Reading the interface between a minibinder and a phage portal protein

The surface this binder covers consists of a helix, a short strand with its flanking loops, and another loop from much farther along the chain. It belongs to a phage portal protein from Bacillota, possibly shown here as a single domain.

Target sequence: MNQEIGSIMGFFYKVFPVKIYELEVPTDFVVPSMYFPSPLVFDGNDSNQTYMKTYNLSIKLFHHDSKQAYREAENIAEKINGNRNVIPLLDIKGLETGDYIRFTRVEVRIGDRGVANIILHWDSRYYYHQPEIPAIQYLEFESGVK

Starting minibinder, 73 residues: STSRAIDDLFDEFGIPEGENRKMMKRLFAWYIEDKRDDGGSLSITFVFFRQFAKDLSEDQVDEIMRRVEEMKQ

All structures here are computer models, and every effect on binding is predicted from them rather than measured. Each trial mutates the best binder design so far and is compared with it.

Q: Does Phe48→Ile gain or lose affinity?

A: It gains a great deal of predicted affinity. The starting design has no reliable placement on the target, whereas Ile48, in binder helix 3, rests against target Tyr13. The smaller, branched side chain probably fits better than the ring. The mutation is kept.

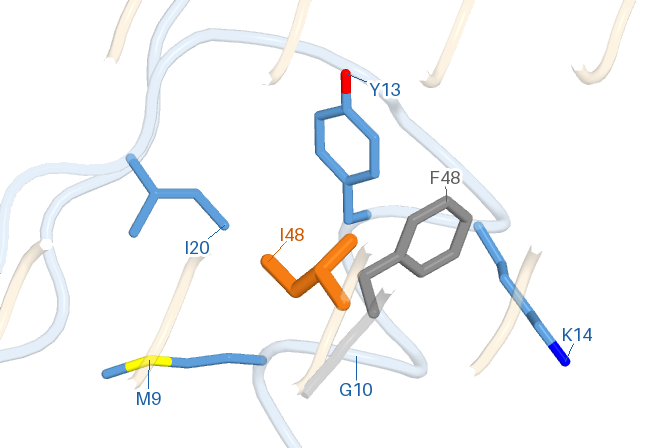
Phe48→Ile, with the old side chain gray, the new one orange, and target residues including Met9 and Tyr13 blue. Throughout, dashed lines are the polar contacts of just the one model drawn; the text follows the consensus of the predictions, so the two can differ.

Q: How does Gln51→Val affect binding?

A: Predicted binding is greatly impaired. Gln51, in helix 3, lies against target Lys14 and Leu90 and hydrogen-bonds to Lys14 and the Gly94 backbone. Valine only grazes the target, apparently lacking the reach and polar tip. Glutamine stays.

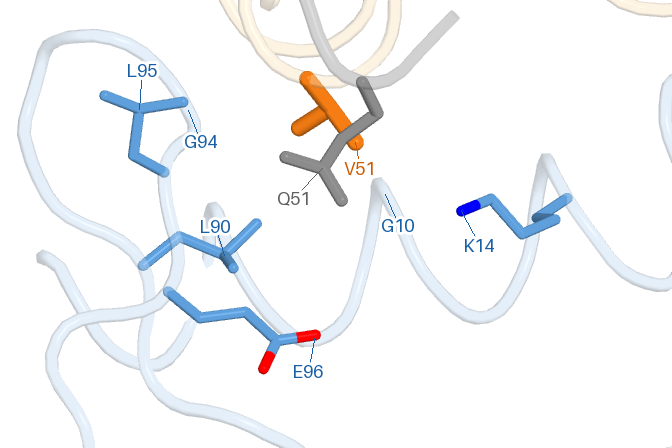
Gln51→Val with target Lys14, Leu90 and Gly94.

Q: Is Ile48→Trp a neutral change?

A: No, it is predicted to be highly detrimental. Isoleucine sits against target Tyr13, but with tryptophan the binder cannot be placed reliably. The double ring may be too bulky, and isoleucine remains.

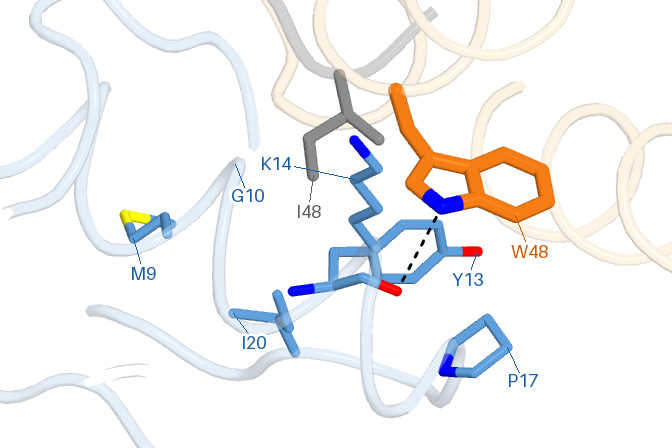
Ile48→Trp with target Met9, Tyr13 and Ile20.

Q: Does Leu27→Val/Glu58→Ser raise or lower affinity?

A: Modelled affinity falls sharply, and the pair is dropped. Leu27, in helix 2, meets target Tyr13 through packing and a backbone hydrogen bond, while Glu58, in helix 4, forms a salt bridge with target Lys93. The variant yields no dependable complex, and either mutation could be responsible.

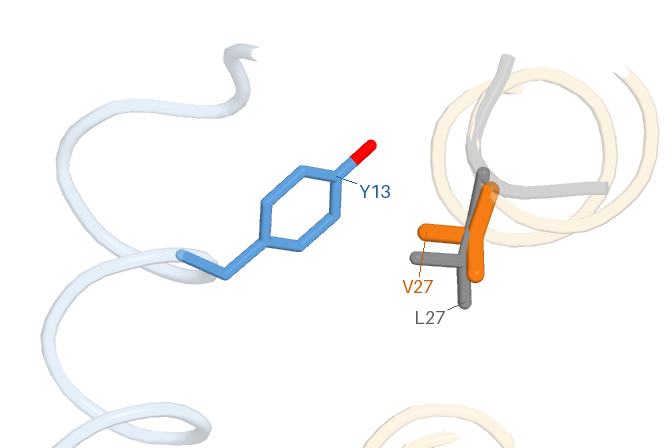
Leu27→Val with target Tyr13.

Q: What is the binding outcome of Ile48→Val?

A: Binding is predicted to be far weaker, with the binder's placement uncertain. Valine is just one carbon smaller, yet may fall short of the space isoleucine fills beside target Tyr13. Since both aromatics also fare badly, the fit seems exacting. Ile48 stays.

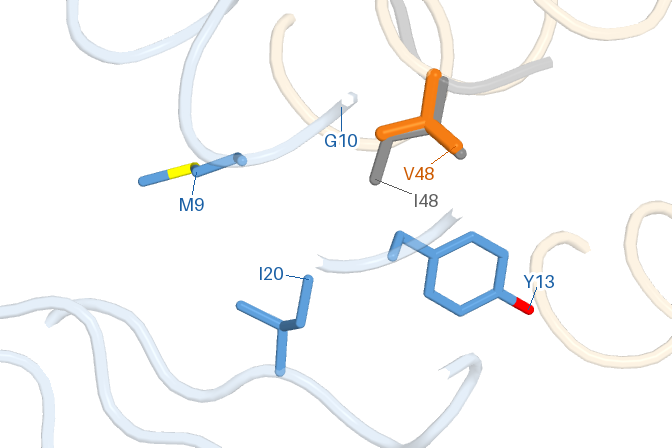
Ile48→Val with target Met9, Tyr13 and Ile20.

Q: Is Ser43→Met neutral for binding?

A: No, the computed effect is detrimental. Ser43, in helix 3, only brushes target Met1. Methionine packs against it, and binder Glu58 gains packing with target Lys93. These added contacts do not explain the loss. Serine is retained.

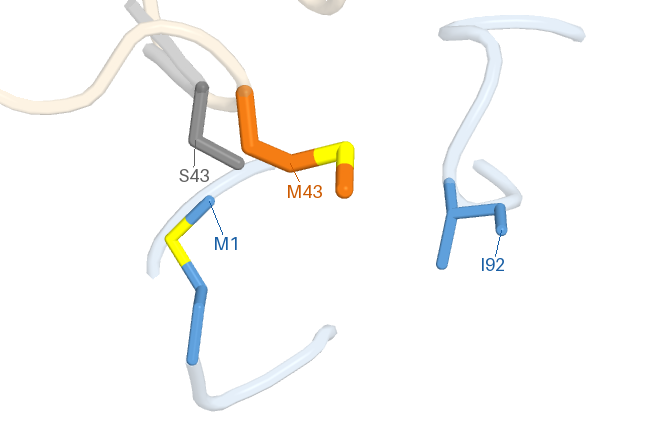
Ser43→Met with target Met1 and Ile92.

Q: Does Met23→Ala/Asp38→Tyr gain or lose affinity?

A: It gains predicted affinity, and both mutations carry forward. In helix 2, Ala23 keeps the backbone hydrogen bond to target Tyr13 but gives up methionine's packing with Lys14 and Pro17. Binder Gln51 also loses its contacts with target Lys14.

The binder's loop residue Asp38 touches target Leu23 and sits near the similarly negative Glu22. Tyrosine instead lies against target Tyr21, Glu24 and Pro26 and bonds backbone to backbone with Glu22. Less repulsion and broader packing plausibly help, though neither mutation is tested alone.

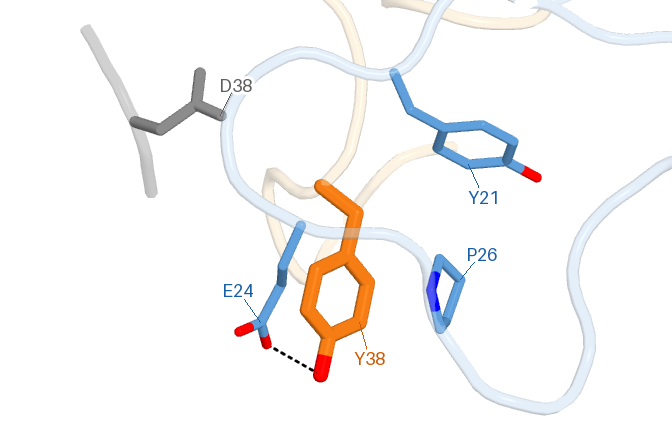
Asp38→Tyr with target Tyr21, Glu24 and Pro26, the old binder overlaid on the new placement.

Q: How does binding respond to Tyr38→Arg/Val47→Tyr?

A: Modelled binding is impaired. In helix 3, Tyr47 trades valine's contact with target Gly94 for Met1, Gly6, Ile92 and a hydrogen bond to the Asp91 backbone, and binder Arg36 reaches target Pro26. However, Arg38 loses tyrosine's hold, binder Ser41 and Gln51 lose hydrogen bonds, and binder Phe46 leaves target Lys93. The losses seem to dominate, and neither mutation is kept.

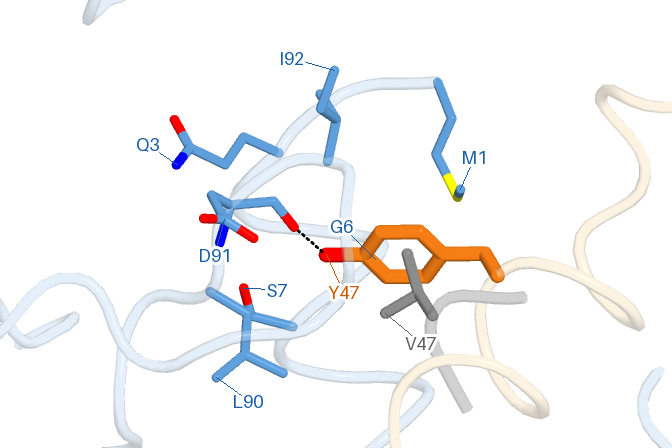
Val47→Tyr with target Met1, Gly6, Asp91 and Ile92.

Q: Is Leu27→Glu a neutral change?

A: No, it is predicted to be very harmful, and no trustworthy complex emerges. Leucine offers target Tyr13 a nonpolar surface, where a charged carboxylate is probably costly to bury. Leucine stays.

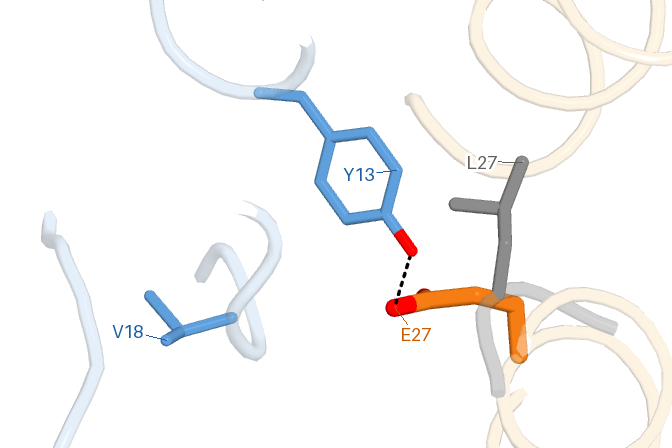
Leu27→Glu with target Tyr13 and Val18.

Q: Does Gln51→Arg raise or lower affinity?

A: Expected affinity drops steeply. Glutamine packs with target Leu90 and bonds to the Gly94 backbone, while arginine merely skims these and Pro88. Length and polarity alone appear insufficient, and glutamine remains.

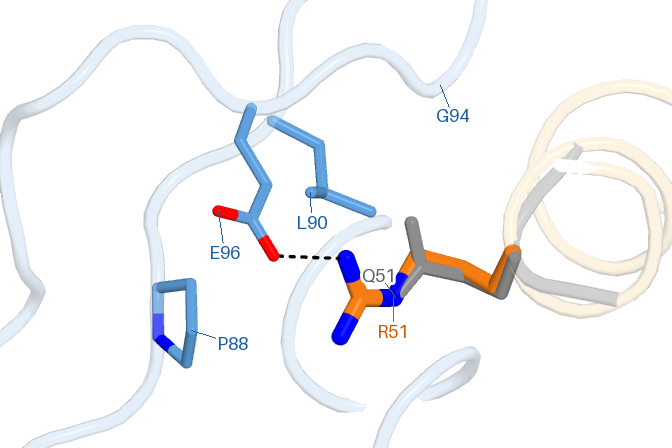
Gln51→Arg with target Pro88, Leu90 and Gly94.

Q: What does Lys54→Arg do to binding?

A: Predicted binding is essentially unchanged. At this loop position both residues form a salt bridge with target Glu96 and sit near the positive Lys14, which may explain the tie. Extra packing, of arginine on target Glu96 and binder Ile44 on target Gly6, brings no clear benefit. Lysine stays.

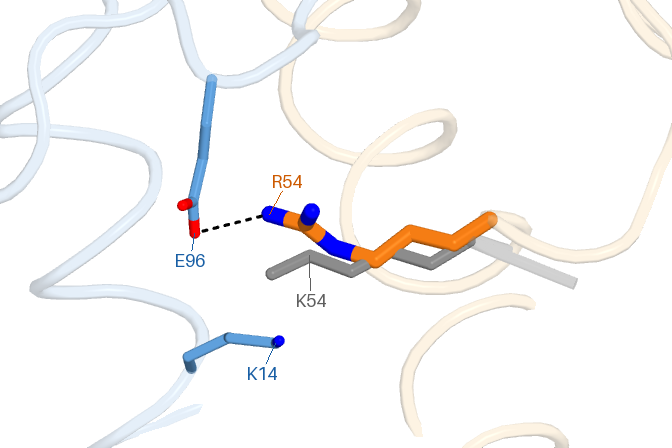
Lys54→Arg with target Lys14 and Glu96.

Q: Is Phe46→Arg neutral for binding?

A: No, it is predicted to be beneficial, and it is kept. Either side chain at this helix 3 position rests on target Lys93, so the gain may arise elsewhere. Binder Tyr38 adds a backbone bond with target Leu23, and binder Val47 and Ile48 reach target Gly6 and Met9, respectively. Meanwhile, binder Ser41 loses its bond to target Glu22, and binder Arg50 leaves target Lys93.

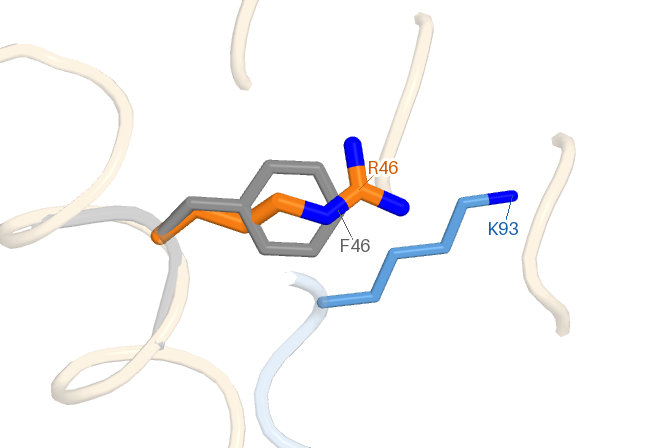
Phe46→Arg with target Lys93.

Q: Does Arg26→Lys gain or lose affinity?

A: Neither; computed affinity is about the same. Arg26, in helix 2, lightly touches target Tyr13 and Pro17. Lysine hydrogen-bonds to the Pro17 backbone, perhaps only replacing a bond to water. Arginine remains.

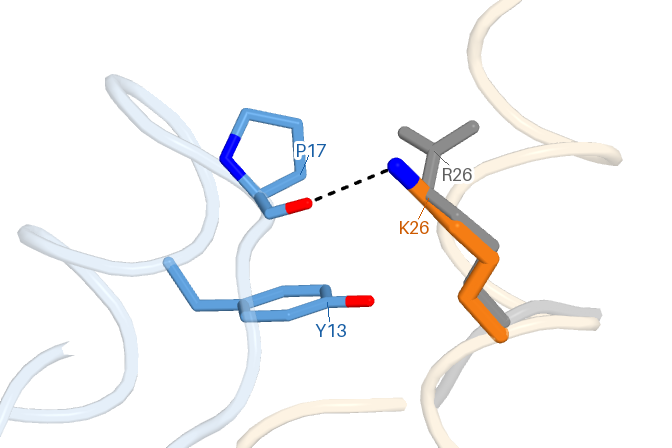
Arg26→Lys with target Tyr13 and Pro17.

Q: How does Phe52→Trp affect binding?

A: Predicted binding is impaired. Both rings, in helix 3, lie against target Tyr13 and Lys14. Tryptophan also reaches target Pro17, but binder Gln51 loses contact with target Gly10, suggesting that the bulk disturbs its neighbour. Phenylalanine stays.

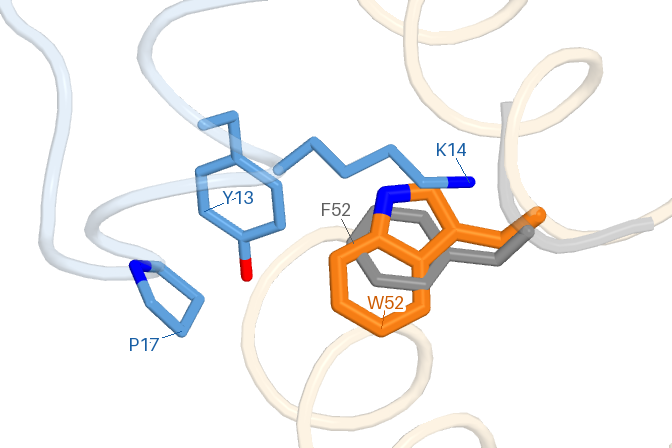
Phe52→Trp with target Tyr13, Lys14 and Pro17.

Q: Is Trp30→Phe a neutral change?

A: Yes, it is predicted to be roughly neutral. In helix 2, phenylalanine keeps contact with target Val18 and Lys19 but loses Tyr13, while binder Arg36 gains a salt bridge with target Asp28. These may offset each other. Tryptophan is retained.

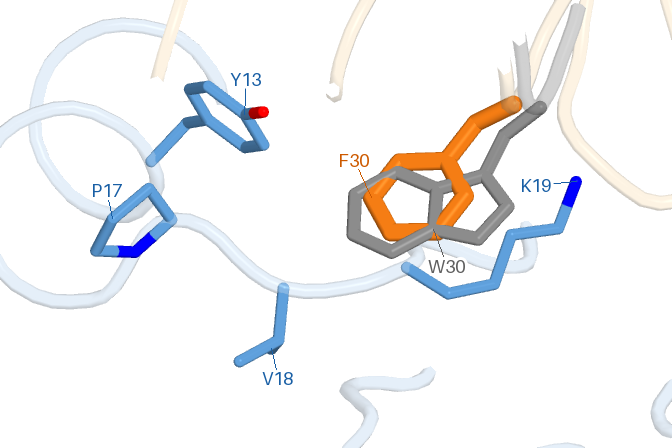
Trp30→Phe with target Tyr13, Val18 and Lys19.

Q: Does Asp37→Gly/Ile44→Thr raise or lower affinity?

A: Neither; modelled affinity is about level. Binder loop position 37 grazes target Leu23 either way. In helix 3, Thr44 swaps isoleucine's packing on target Met9 for contact with Met1 and Glu22, hydrogen-bonding to the latter. The trade seems even, and the pair is not adopted.

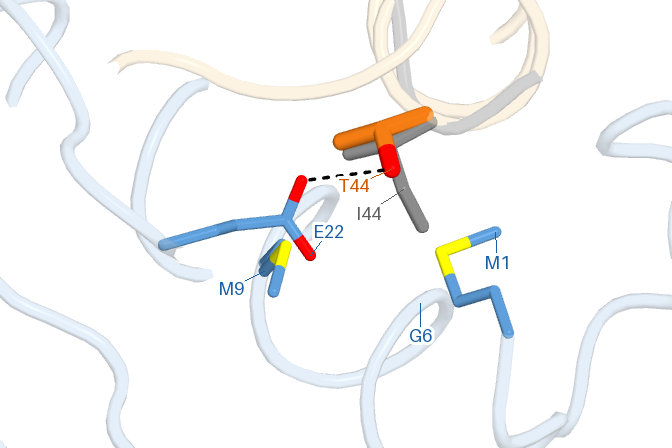
Ile44→Thr with target Met1, Met9 and Glu22.

Q: What is the binding outcome of Gly40→Pro?

A: Predicted binding improves. Glycine scarcely meets target Glu22, whereas proline settles against Ile20 on the target strand. Its ring supplies nonpolar surface and may also stiffen the binder loop. The mutation is kept.

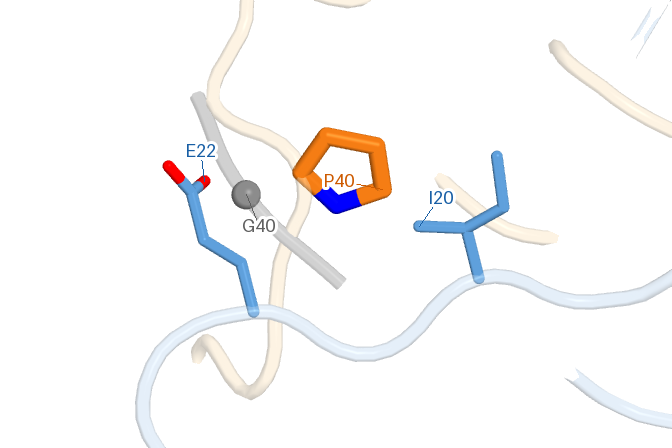
Gly40→Pro with target Ile20 and Glu22.

Q: Is Ala29→Lys neutral for binding?

A: Yes, computed binding hardly moves, probably because neither residue at this helix 2 position makes lasting contact with the target. Alanine stays.

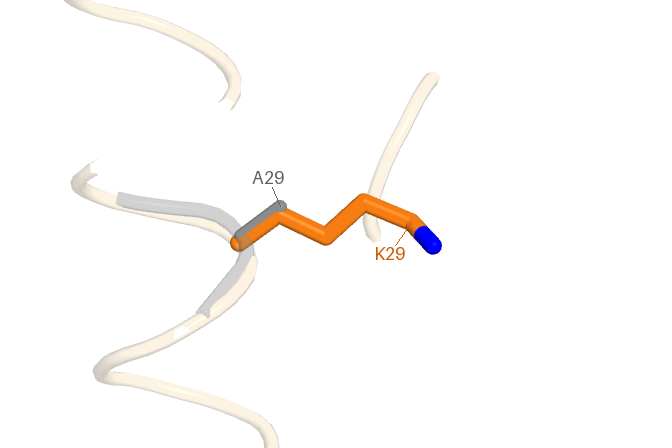
Ala29→Lys, with no target residue near enough to draw.

The best design overall carries Met23→Ala/Asp38→Tyr/Gly40→Pro/Phe46→Arg/Phe48→Ile. Its interface is confidently modelled, and it is predicted to bind far better than the start.

Final sequence: STSRAIDDLFDEFGIPEGENRKAMKRLFAWYIEDKRDYGPSLSITRVIFRQFAKDLSEDQVDEIMRRVEEMKQ

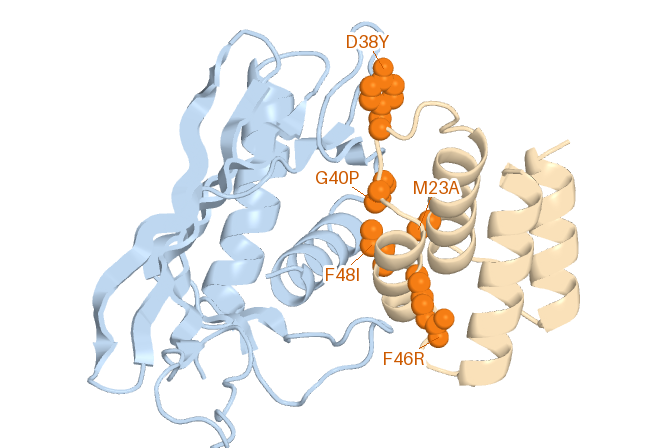
The final complex, with the target pale blue, the binder pale orange, and side chains that differ from the start as orange spheres.

The predictions favor a binder that surrounds target Tyr13 with closely fitted nonpolar side chains: isoleucine at 48, leucine at 27, phenylalanine at 52, and tryptophan or phenylalanine at 30. They favor glutamine at 51, bonded to the target Gly94 backbone. Along the target strand, they prefer binder Pro40 and Tyr38, the latter introduced together with Ala23. Binder Arg46 also helps, perhaps indirectly, while positions 26, 29 and 54 tolerate the swaps tried.

The predicted liabilities in the binder are an aromatic or valine at 48, glutamate at 27, valine or arginine at 51, tryptophan at 52 and methionine at 43. On this surface, a side chain's fit appears to matter more than how much of the target it touches.